A nanobody against a YciI-like protein from Flavobacteriaceae

The starting design is a nanobody (VHH) of 113 residues, set against a YciI-like protein from Flavobacteriaceae, of which the sequence here may be a single domain. Every structure and outcome described is a computed prediction, and none comes from an experiment.

Target sequence: MNYYALFYQTVPNYLEERAQYRNEHLRLAQKYVGNGHLLLGGALENPAGGALLLFVGETDDMAKAFAQEDPYVVNGLIKSWQVRRWNVVVGNK

Starting nanobody sequence: DVQLQASGGGSVQAGGSLRLSCVASQNISRFTATGWYRQVPGSQRERVALIHKGKLKYAGSVEGRFTISRDNAKNSIYLQMNNLKPEDSAVYYCRAAYQEQYWGQGTQVTVSS

This is the structural model for those sequences.
Amino acid sequence: MNYYALFYQTVPNYLEERAQYRNEHLRLAQKYVGNGHLLLGGALENPAGGALLLFVGETDDMAKAFAQEDPYVVNGLIKSWQVRRWNVVVGNK
Amino acid sequence: DVQLQASGGGSVQAGGSLRLSCVASQNISRFTATGWYRQVPGSQRERVALIHKGKLKYAGSVEGRFTISRDNAKNSIYLQMNNLKPEDSAVYYCRAAYQEQYWGQGTQVTVSS
Repeated sequence: MNYYALFYQTVPNYLEERAQYRNEHLRLAQKYVGNGHLLLGGALENPAGGALLLFVGETDDMAKAFAQEDPYVVNGLIKSWQVRRWNVVVGNK
Repeated sequence: DVQLQASGGGSVQAGGSLRLSCVASQNISRFTATGWYRQVPGSQRERVALIHKGKLKYAGSVEGRFTISRDNAKNSIYLQMNNLKPEDSAVYYCRAAYQEQYWGQGTQVTVSS
């Protein structure tokens, strides 16, 4: 099992524009939490404009699938996204 | 970098038709999401029609009247708009996305009653 970080860069009006998609986005996130692939997700601050979602799996497929299905990505609220393998060396796994 | 050039807007009376075109500067086959969005001044941008991983999705207000298609050989995305209504008046933007998103410059559609 490997760890994968999904990074979002959000558009400037992300917080305002996400309201109409937030329920669908959270339902998708809860689905991936429930199947054990999504560990944590949240906005990055100082500065604003990013988000980080942490995945676990054999490959990065679940993180990429999440980004491709995410109503925030589908509807243009995410300027770009990237998945990087995260080599975790400390912490509660 | 990918450039999208939108065209085909104009003025039309209610009940009329328009076909919007969007030509990409690069091969569009690599994009998993291609679509059309619209915006009136002072409002949030609205998704109109989307091709996402081969599946078509439409806003309820346009379903049955609008048809999205894409032609990978011509690097083009189309929106056929039939039975136009005054509430369809907006600037229409094409979008193509995979990891990054790209937007066209917009084309104005004006429907008079």

Residues are numbered sequentially along each chain, without an antibody numbering scheme. The nanobody sits across a helical stretch of the target and the strand that follows it. Its CDR3 runs along the strand, with Tyr98, Gln99 and Gln101 making main-chain hydrogen bonds to target Trp81 and Lys79, and Glu100 lying against target Ser80. The Gln101 side chain also bonds to the backbone of target Gly76.

On the helical side, binder Arg95 hydrogen-bonds to the backbone of target Val73 and Val74, while His52 of CDR2 bonds to the backbone of target Gln68 and rests on Val74. From the framework, Tyr37 and Arg47 meet the target around Val74 and Asn75, and Gln44 reaches target Gln20. Each mutant is made from the best design so far, the incumbent, and compared with it.

1. All told, the Thr32Asn/Ala33Val mutant is predicted to bind the target more strongly than the starting design. Neither of these CDR1 positions holds a steady contact beforehand. Now Val33 packs against target Val74, and Asn32 just grazes target Gln68. Elsewhere, binder Leu50 settles onto Val74, and binder Tyr98 and Gln44 gain hydrogen bonds to target Gln68 and Glu16, respectively. Better hydrophobic cover for Val74 is a plausible explanation, though the two mutations arrive together. Both are carried forward.

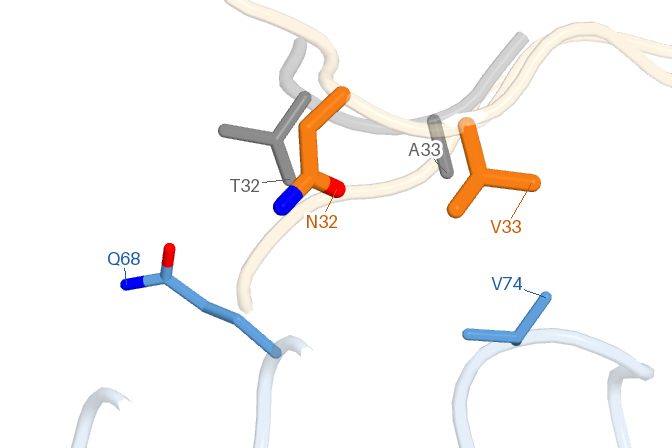
Ala33Val and Thr32Asn near target Gln68 and Val74, with old side chains in gray, new ones in orange and target residues in blue. Here and below, any dashes link polar atoms that lie close in one sampled model; the text goes by what most predictions agree on, which may be fewer bonds.

2. Against the target, the Arg30Ser/Tyr98Lys form is expected to perform on a par with the incumbent. Position 30 in CDR1 has no stable contact with either side chain. Lys98 gives up the tyrosine's hydrogen bond to target Gln68 and its packing on Gln68 and Trp81, and binder Gln99 loses a bond to the Trp81 backbone. The main-chain bond from position 98 to Trp81 survives, which suggests that the backbone matters more here than the ring. The incumbent stays.

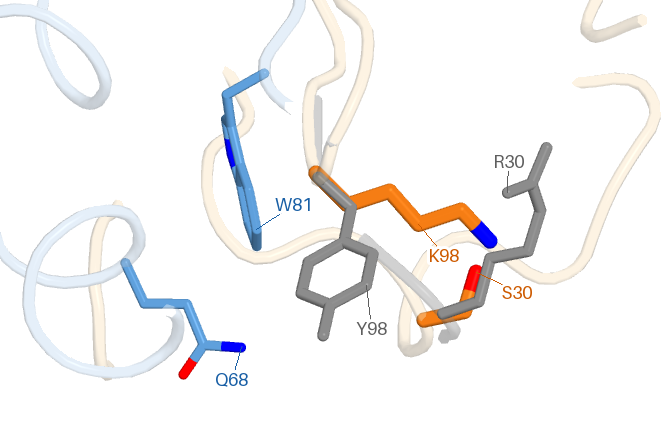
Tyr98Lys and Arg30Ser, with target Gln68 and Trp81.

3. For Val33Ala/Tyr98Lys, the predicted affinity marks a decline from the incumbent. Lys98 behaves as before, but Ala33 no longer reaches target Val74. Binder Leu50 also comes off Val74, and Gln44 loses its bond to target Glu16. Since Lys98 is tolerated in the previous mutant, the likelier cause is the shortened side chain at 33, which leaves a hydrophobic patch less well covered. Neither mutation is kept.

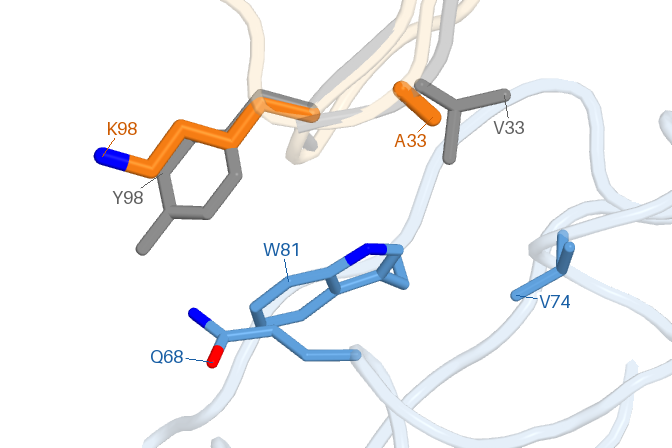
Tyr98Lys and Val33Ala, with target Gln68, Val74 and Trp81.

4. Should His52Tyr be made, recognition of the target is predicted to deteriorate. The tyrosine still bonds to the backbone of target Gln68 and packs on Val74, and it adds packing against Gln68. The contacts therefore do not explain the loss. Perhaps the longer ring fits less comfortably against the helix than the compact imidazole does. His52 is retained.

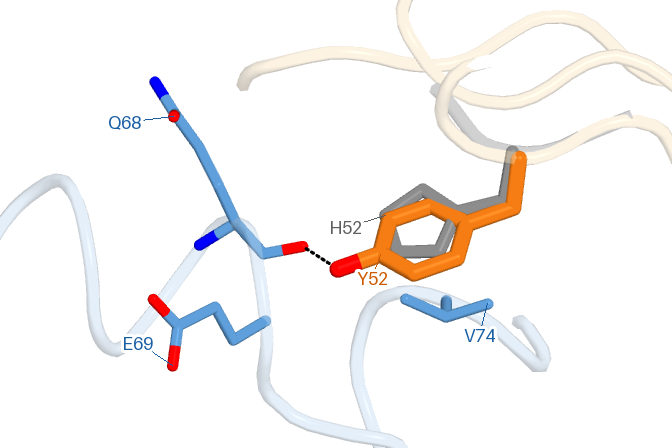
His52Tyr beside target Gln68, Glu69 and Val74.

5. With Glu100Thr, computed binding comes out stronger than for the incumbent. Both side chains pack on target Ser80, so no new contact accounts for the gain. Position 100 does lie between the CDR3 residues that pair with the target strand, and β-branched threonine favors an extended backbone. It may steady that pairing, or shedding a charge at the interface may help. Thr100 joins the incumbent.

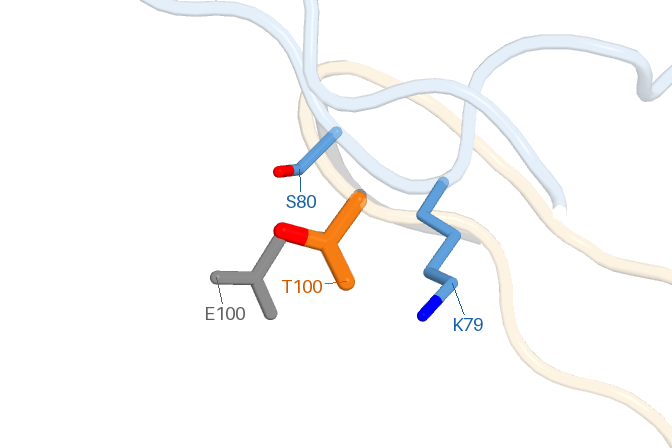
Glu100Thr beside target Lys79 and Ser80.

6. His52Tyr/Lys53Tyr makes predicted binding deteriorate sharply. In the incumbent, these CDR2 neighbors both hydrogen-bond to target Gln68, His52 to its backbone. The mutant cannot be placed on the target with confidence, so there are no new contacts to read. Tyr52 is already unfavorable alone, and a second bulky ring in place of a flexible lysine probably compounds the problem. Both are discarded.

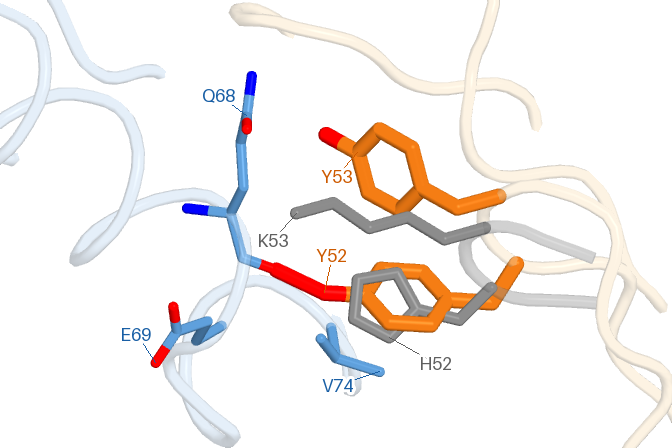
His52Tyr and Lys53Tyr, with target Gln68, Glu69 and Val74.

7. Overall, the Val33Ile/Tyr98Ala mutant is predicted to bind about as well as the incumbent. Val33 only brushes target Val74 in the incumbent's current model, whereas Ile33 packs on both Val73 and Val74. Ala98 loses the tyrosine's side-chain contacts with target Gln68 and Trp81 but keeps the main-chain bond to Trp81. A gain and a loss could be canceling, or both positions may simply accept these residues. The incumbent is unchanged.

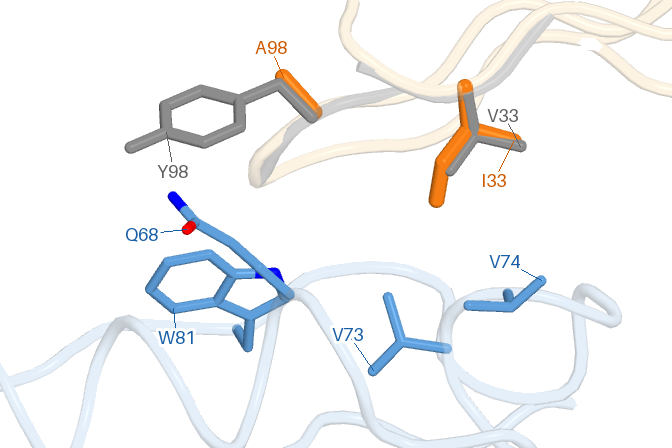
Tyr98Ala and Val33Ile, with target Gln68, Val73, Val74 and Trp81.

8. The Leu50Ile/His52Met/Lys53Pro/Arg95Asn form is expected to perform far worse than the incumbent. No reliable binding mode emerges. The replaced residues all face the helical part of the target: Leu50 and His52 cover Val74, His52 and Lys53 bond to Gln68, and Arg95 bonds to the backbone of Val73 and Val74. Asparagine lacks arginine's reach, and proline cannot donate a hydrogen bond, but the damage cannot be assigned to any one mutation. None is kept.

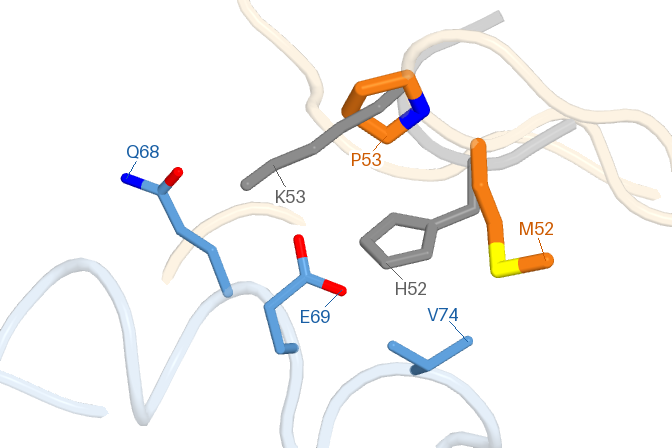
His52Met and Lys53Pro, with the mutant laid onto the earlier design's pose near target Gln68, Glu69 and Val74.

9. The predicted affinity of Arg30Glu/Lys55Glu/Leu56Pro/Tyr98Leu is an improvement over the incumbent. Position 30 in CDR1 and positions 55 and 56 in CDR2 make no lasting contact before or after, and Leu98 keeps only the main-chain bond to target Trp81. What is new is that binder Asn32 now packs on target Gln68 and bonds to its backbone. The effect may be indirect, with proline stiffening CDR2, the glutamates shifting the surface charge, or the loss of the tyrosine freeing Gln68. These possibilities are not separated, and all four mutations go forward.

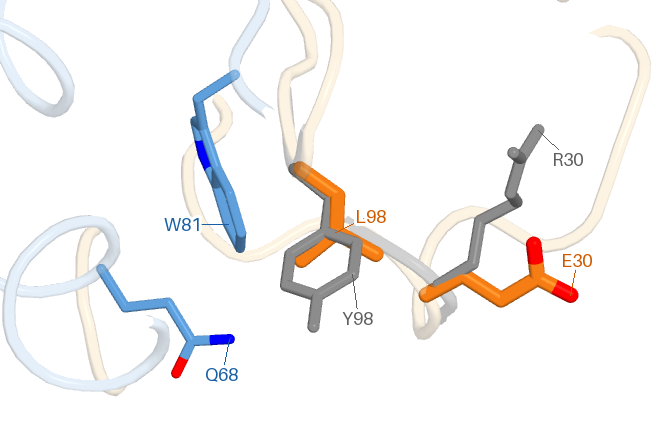
Tyr98Leu and Arg30Glu, with target Gln68 and Trp81.

10. If Val33Ile/Arg95Gln/Leu98Met/Gln101Glu is introduced, recognition is expected to deteriorate greatly. The model finds no convincing placement. Ile33 and several residues at 98 have been tolerated, so suspicion falls on the other two mutations. Gln95 is shorter than the arginine that reaches the backbone of target Val73 and Val74. Glu101 lacks the amide NH2 with which glutamine can donate a bond to the backbone of target Gly76. The incumbent stands.

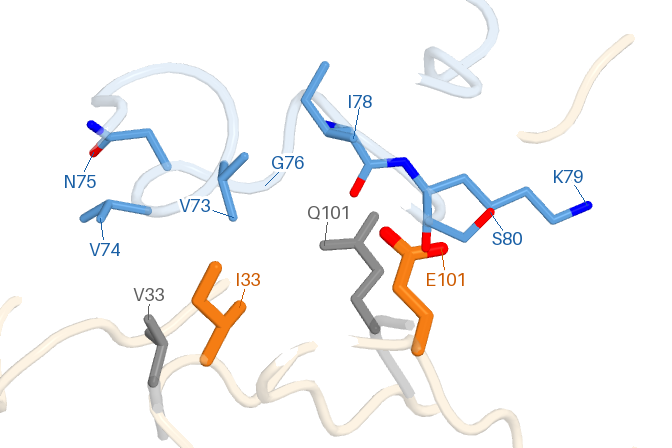
Gln101Glu and Val33Ile, with target Val73 to Gly76 and Ile78 to Ser80.

11. With Asn32Ala/Val33Ala, modeled binding comes out much weaker than for the incumbent. Ala32 loses both the packing and the backbone bond at target Gln68, and Ala33 is left with only a glancing touch on Val74. Binder Gln44 meanwhile switches from target Asn13 to Glu16. This agrees with the third mutant on the value of bulk at 33, and the larger drop hints that Asn32 now contributes too. Asn32 and Val33 remain.

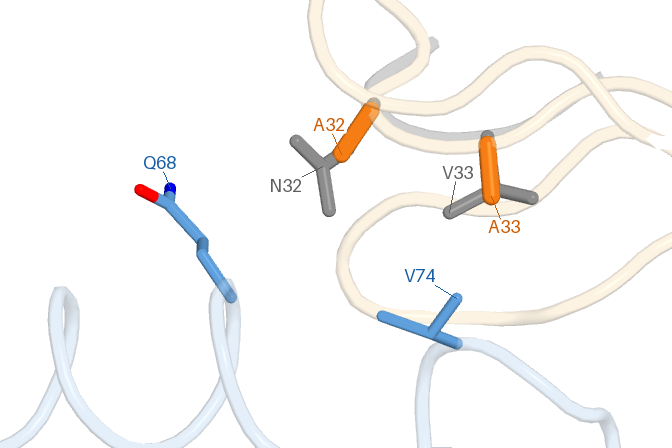
Asn32Ala and Val33Ala, with target Gln68 and Val74.

12. His52Arg brings a steep fall in predicted binding. Arginine keeps the bond to the backbone of target Gln68 and the packing on Val74, and the losses appear elsewhere. Binder Leu50 leaves Val74, Tyr37 loses its bond to the backbone of target Asn75, and Gln44 loses target Asn13. As with tyrosine, a larger residue reproduces the local contacts yet does worse, perhaps because it disturbs how the rest of the binder seats. His52 stays.

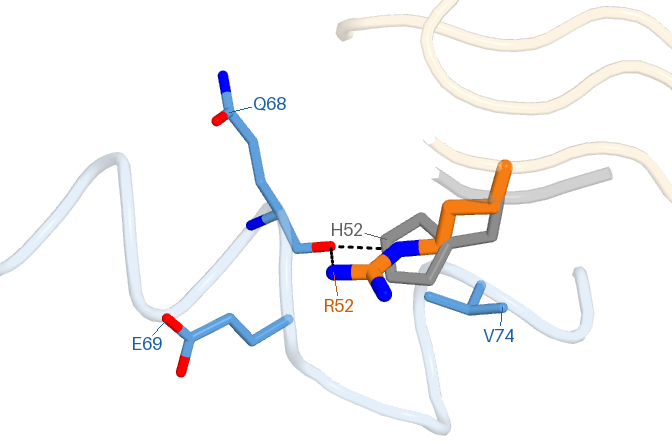
His52Arg beside target Gln68, Glu69 and Val74.

13. On balance, the Ser29Asp mutant is predicted to bind no differently from the incumbent. Neither side chain at this CDR1 position engages the target, so extra negative charge here appears to be immaterial. Binder Gln44 picks up a bond to target Glu16, but that bond has now accompanied better, worse and unchanged outcomes and seems a poor guide. The mutation is not adopted.

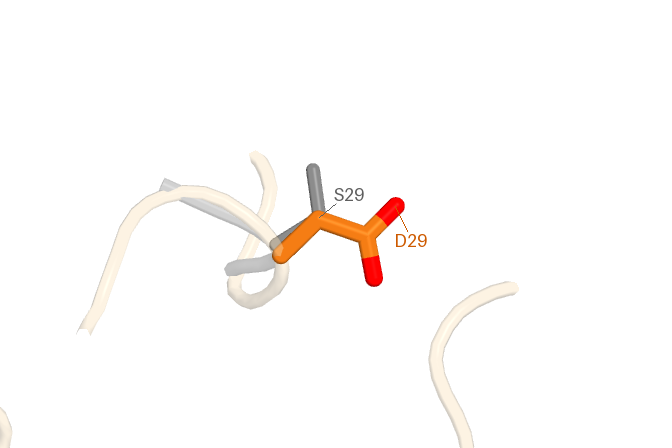
Ser29Asp, with no target residue close enough to be drawn.

14. The Asn32Leu/Leu50Val/Arg95Asp/Leu98Met form is computed to perform far below the incumbent. Its position on the target is too uncertain to give contacts. Leu32 has no polar group to bond to target Gln68, and Val50 has less reach toward Val74. Asp95 puts a short, negative side chain where arginine donates bonds to the backbone carbonyls of Val73 and Val74. That seems the harshest change, although it is not isolated. All four are dropped.

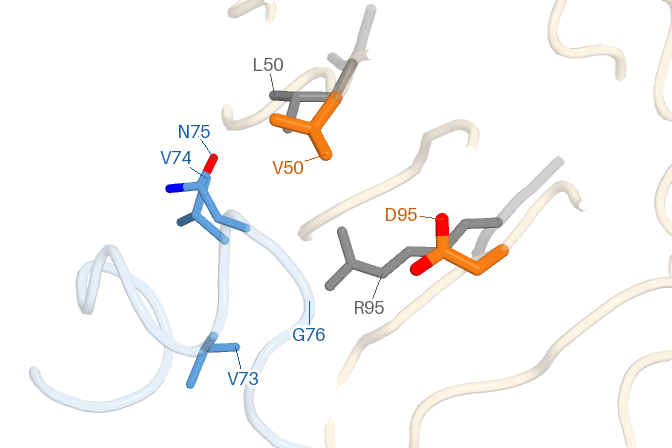
Arg95Asp and Leu50Val, with target Val73, Val74, Asn75 and Gly76.

15. For Asn32Ser/Arg95Gln/Gln99Ala/Gln101Tyr, the expected affinity is a large decline from the incumbent. Again there is no trustworthy pose. The mutations replace side chains that hydrogen-bond to the target backbone all along the site: Asn32 at Gln68, Arg95 at Val73 and Val74, Gln99 at Trp81, and Gln101 at Gly76. Main-chain pairing with the strand remains chemically possible, but it appears insufficient to hold the binder. Nothing is carried forward.

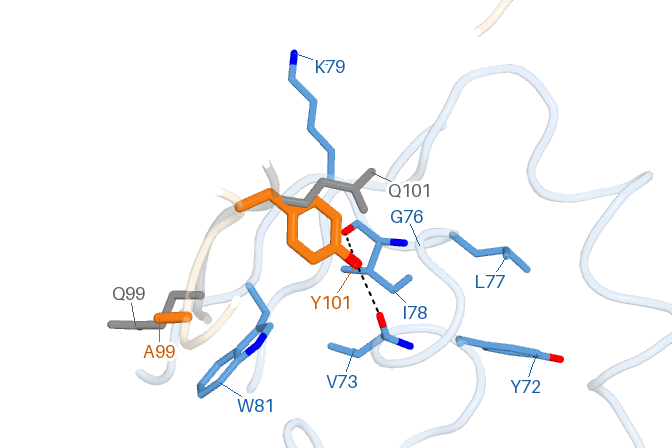
Gln101Tyr and Gln99Ala, with target Tyr72, Val73, Gly76 to Lys79, and Trp81.

16. Should His52Phe/Gln101His be made, recognition is predicted to suffer badly. Phe52 packs on target Gln68 and Val74 but cannot make histidine's hydrogen bond. His101 keeps the main-chain pairing and packing with target Lys79 while losing hold of Gly76. Binder Asn32 also stops packing on Gln68, and Gln44 gains packing on target Asn13. Both mutations give up a bond to the target backbone, and either or both could explain the drop. The incumbent holds.

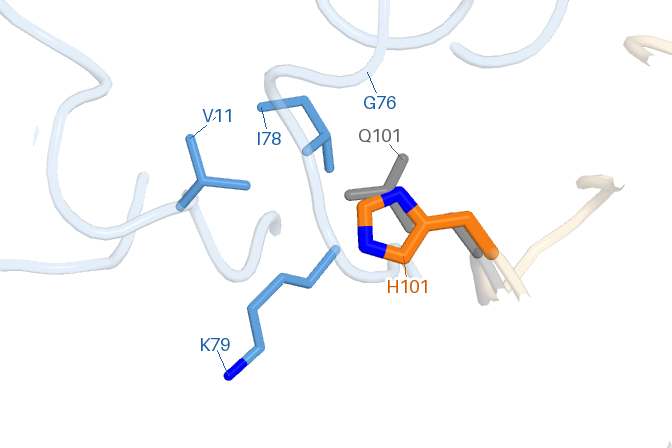
Gln101His, with target Val11, Gly76, Ile78 and Lys79.

17. With Asn32Pro/Leu50Pro/His52Asp/Thr100Val, predicted binding comes out far weaker than for the incumbent. The complex has no dependable geometry. Pro32 and Asp52 replace residues that bond to the backbone of target Gln68, while Pro50 removes a leucine from Val74 and may distort the binder's own strand. Valine is close in shape to the threonine on target Ser80, but it cannot be judged in this company. None of these is kept.

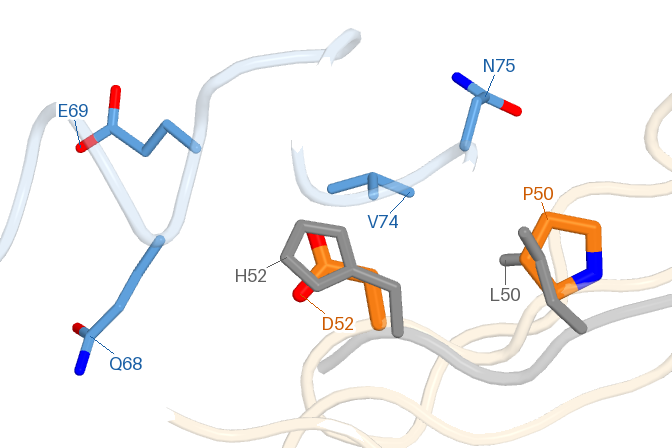
His52Asp and Leu50Pro, with target Gln68, Glu69, Val74 and Asn75.

The best design overall is the ninth mutant, which differs from the start by Arg30Glu/Thr32Asn/Ala33Val/Lys55Glu/Leu56Pro/Tyr98Leu/Glu100Thr. It is predicted to bind far better than the starting design, with moderate confidence in the modeled interface. In that model, binder Lys53 forms a salt bridge with target Glu69.

Final nanobody sequence: DVQLQASGGGSVQAGGSLRLSCVASQNISEFNVTGWYRQVPGSQRERVALIHKGEPKYAGSVEGRFTISRDNAKNSIYLQMNNLKPEDSAVYYCRAALQTQYWGQGTQVTVSS

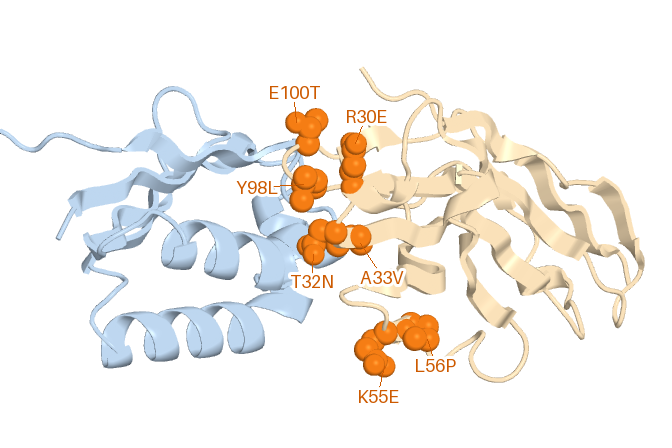
The whole final complex, with the target in pale blue, the binder in pale orange and the side chains that differ from the start as orange spheres.

The predictions favor a binder that covers target Val74 with hydrophobic side chains and hydrogen-bonds to the exposed backbone around it. That means valine, or possibly isoleucine, at binder position 33, leucine at 50, and a compact histidine at 52. Asn32 and His52 supply bonds to the Gln68 backbone, with Lys53 beside Glu69 and the framework's Tyr37 and Arg47 at Asn75. A long donor, arginine, appears to suit position 95. Every mutant lacking it loses a clear pose, although each carries other mutations too.

Along the target strand, the predictions favor a CDR3 that pairs with Lys79 and Trp81 through its main chain, keeping glutamine at 99 and 101 and using threonine in preference to glutamate at 100. The side chain at 98 seems free to vary. Glu30, Glu55 and Pro56 are favored only as a group with Leu98, and make no steady contact. The changes to avoid are alanine at 33, larger residues at 52, and combinations that strip away the side chains bonded to the target's backbone.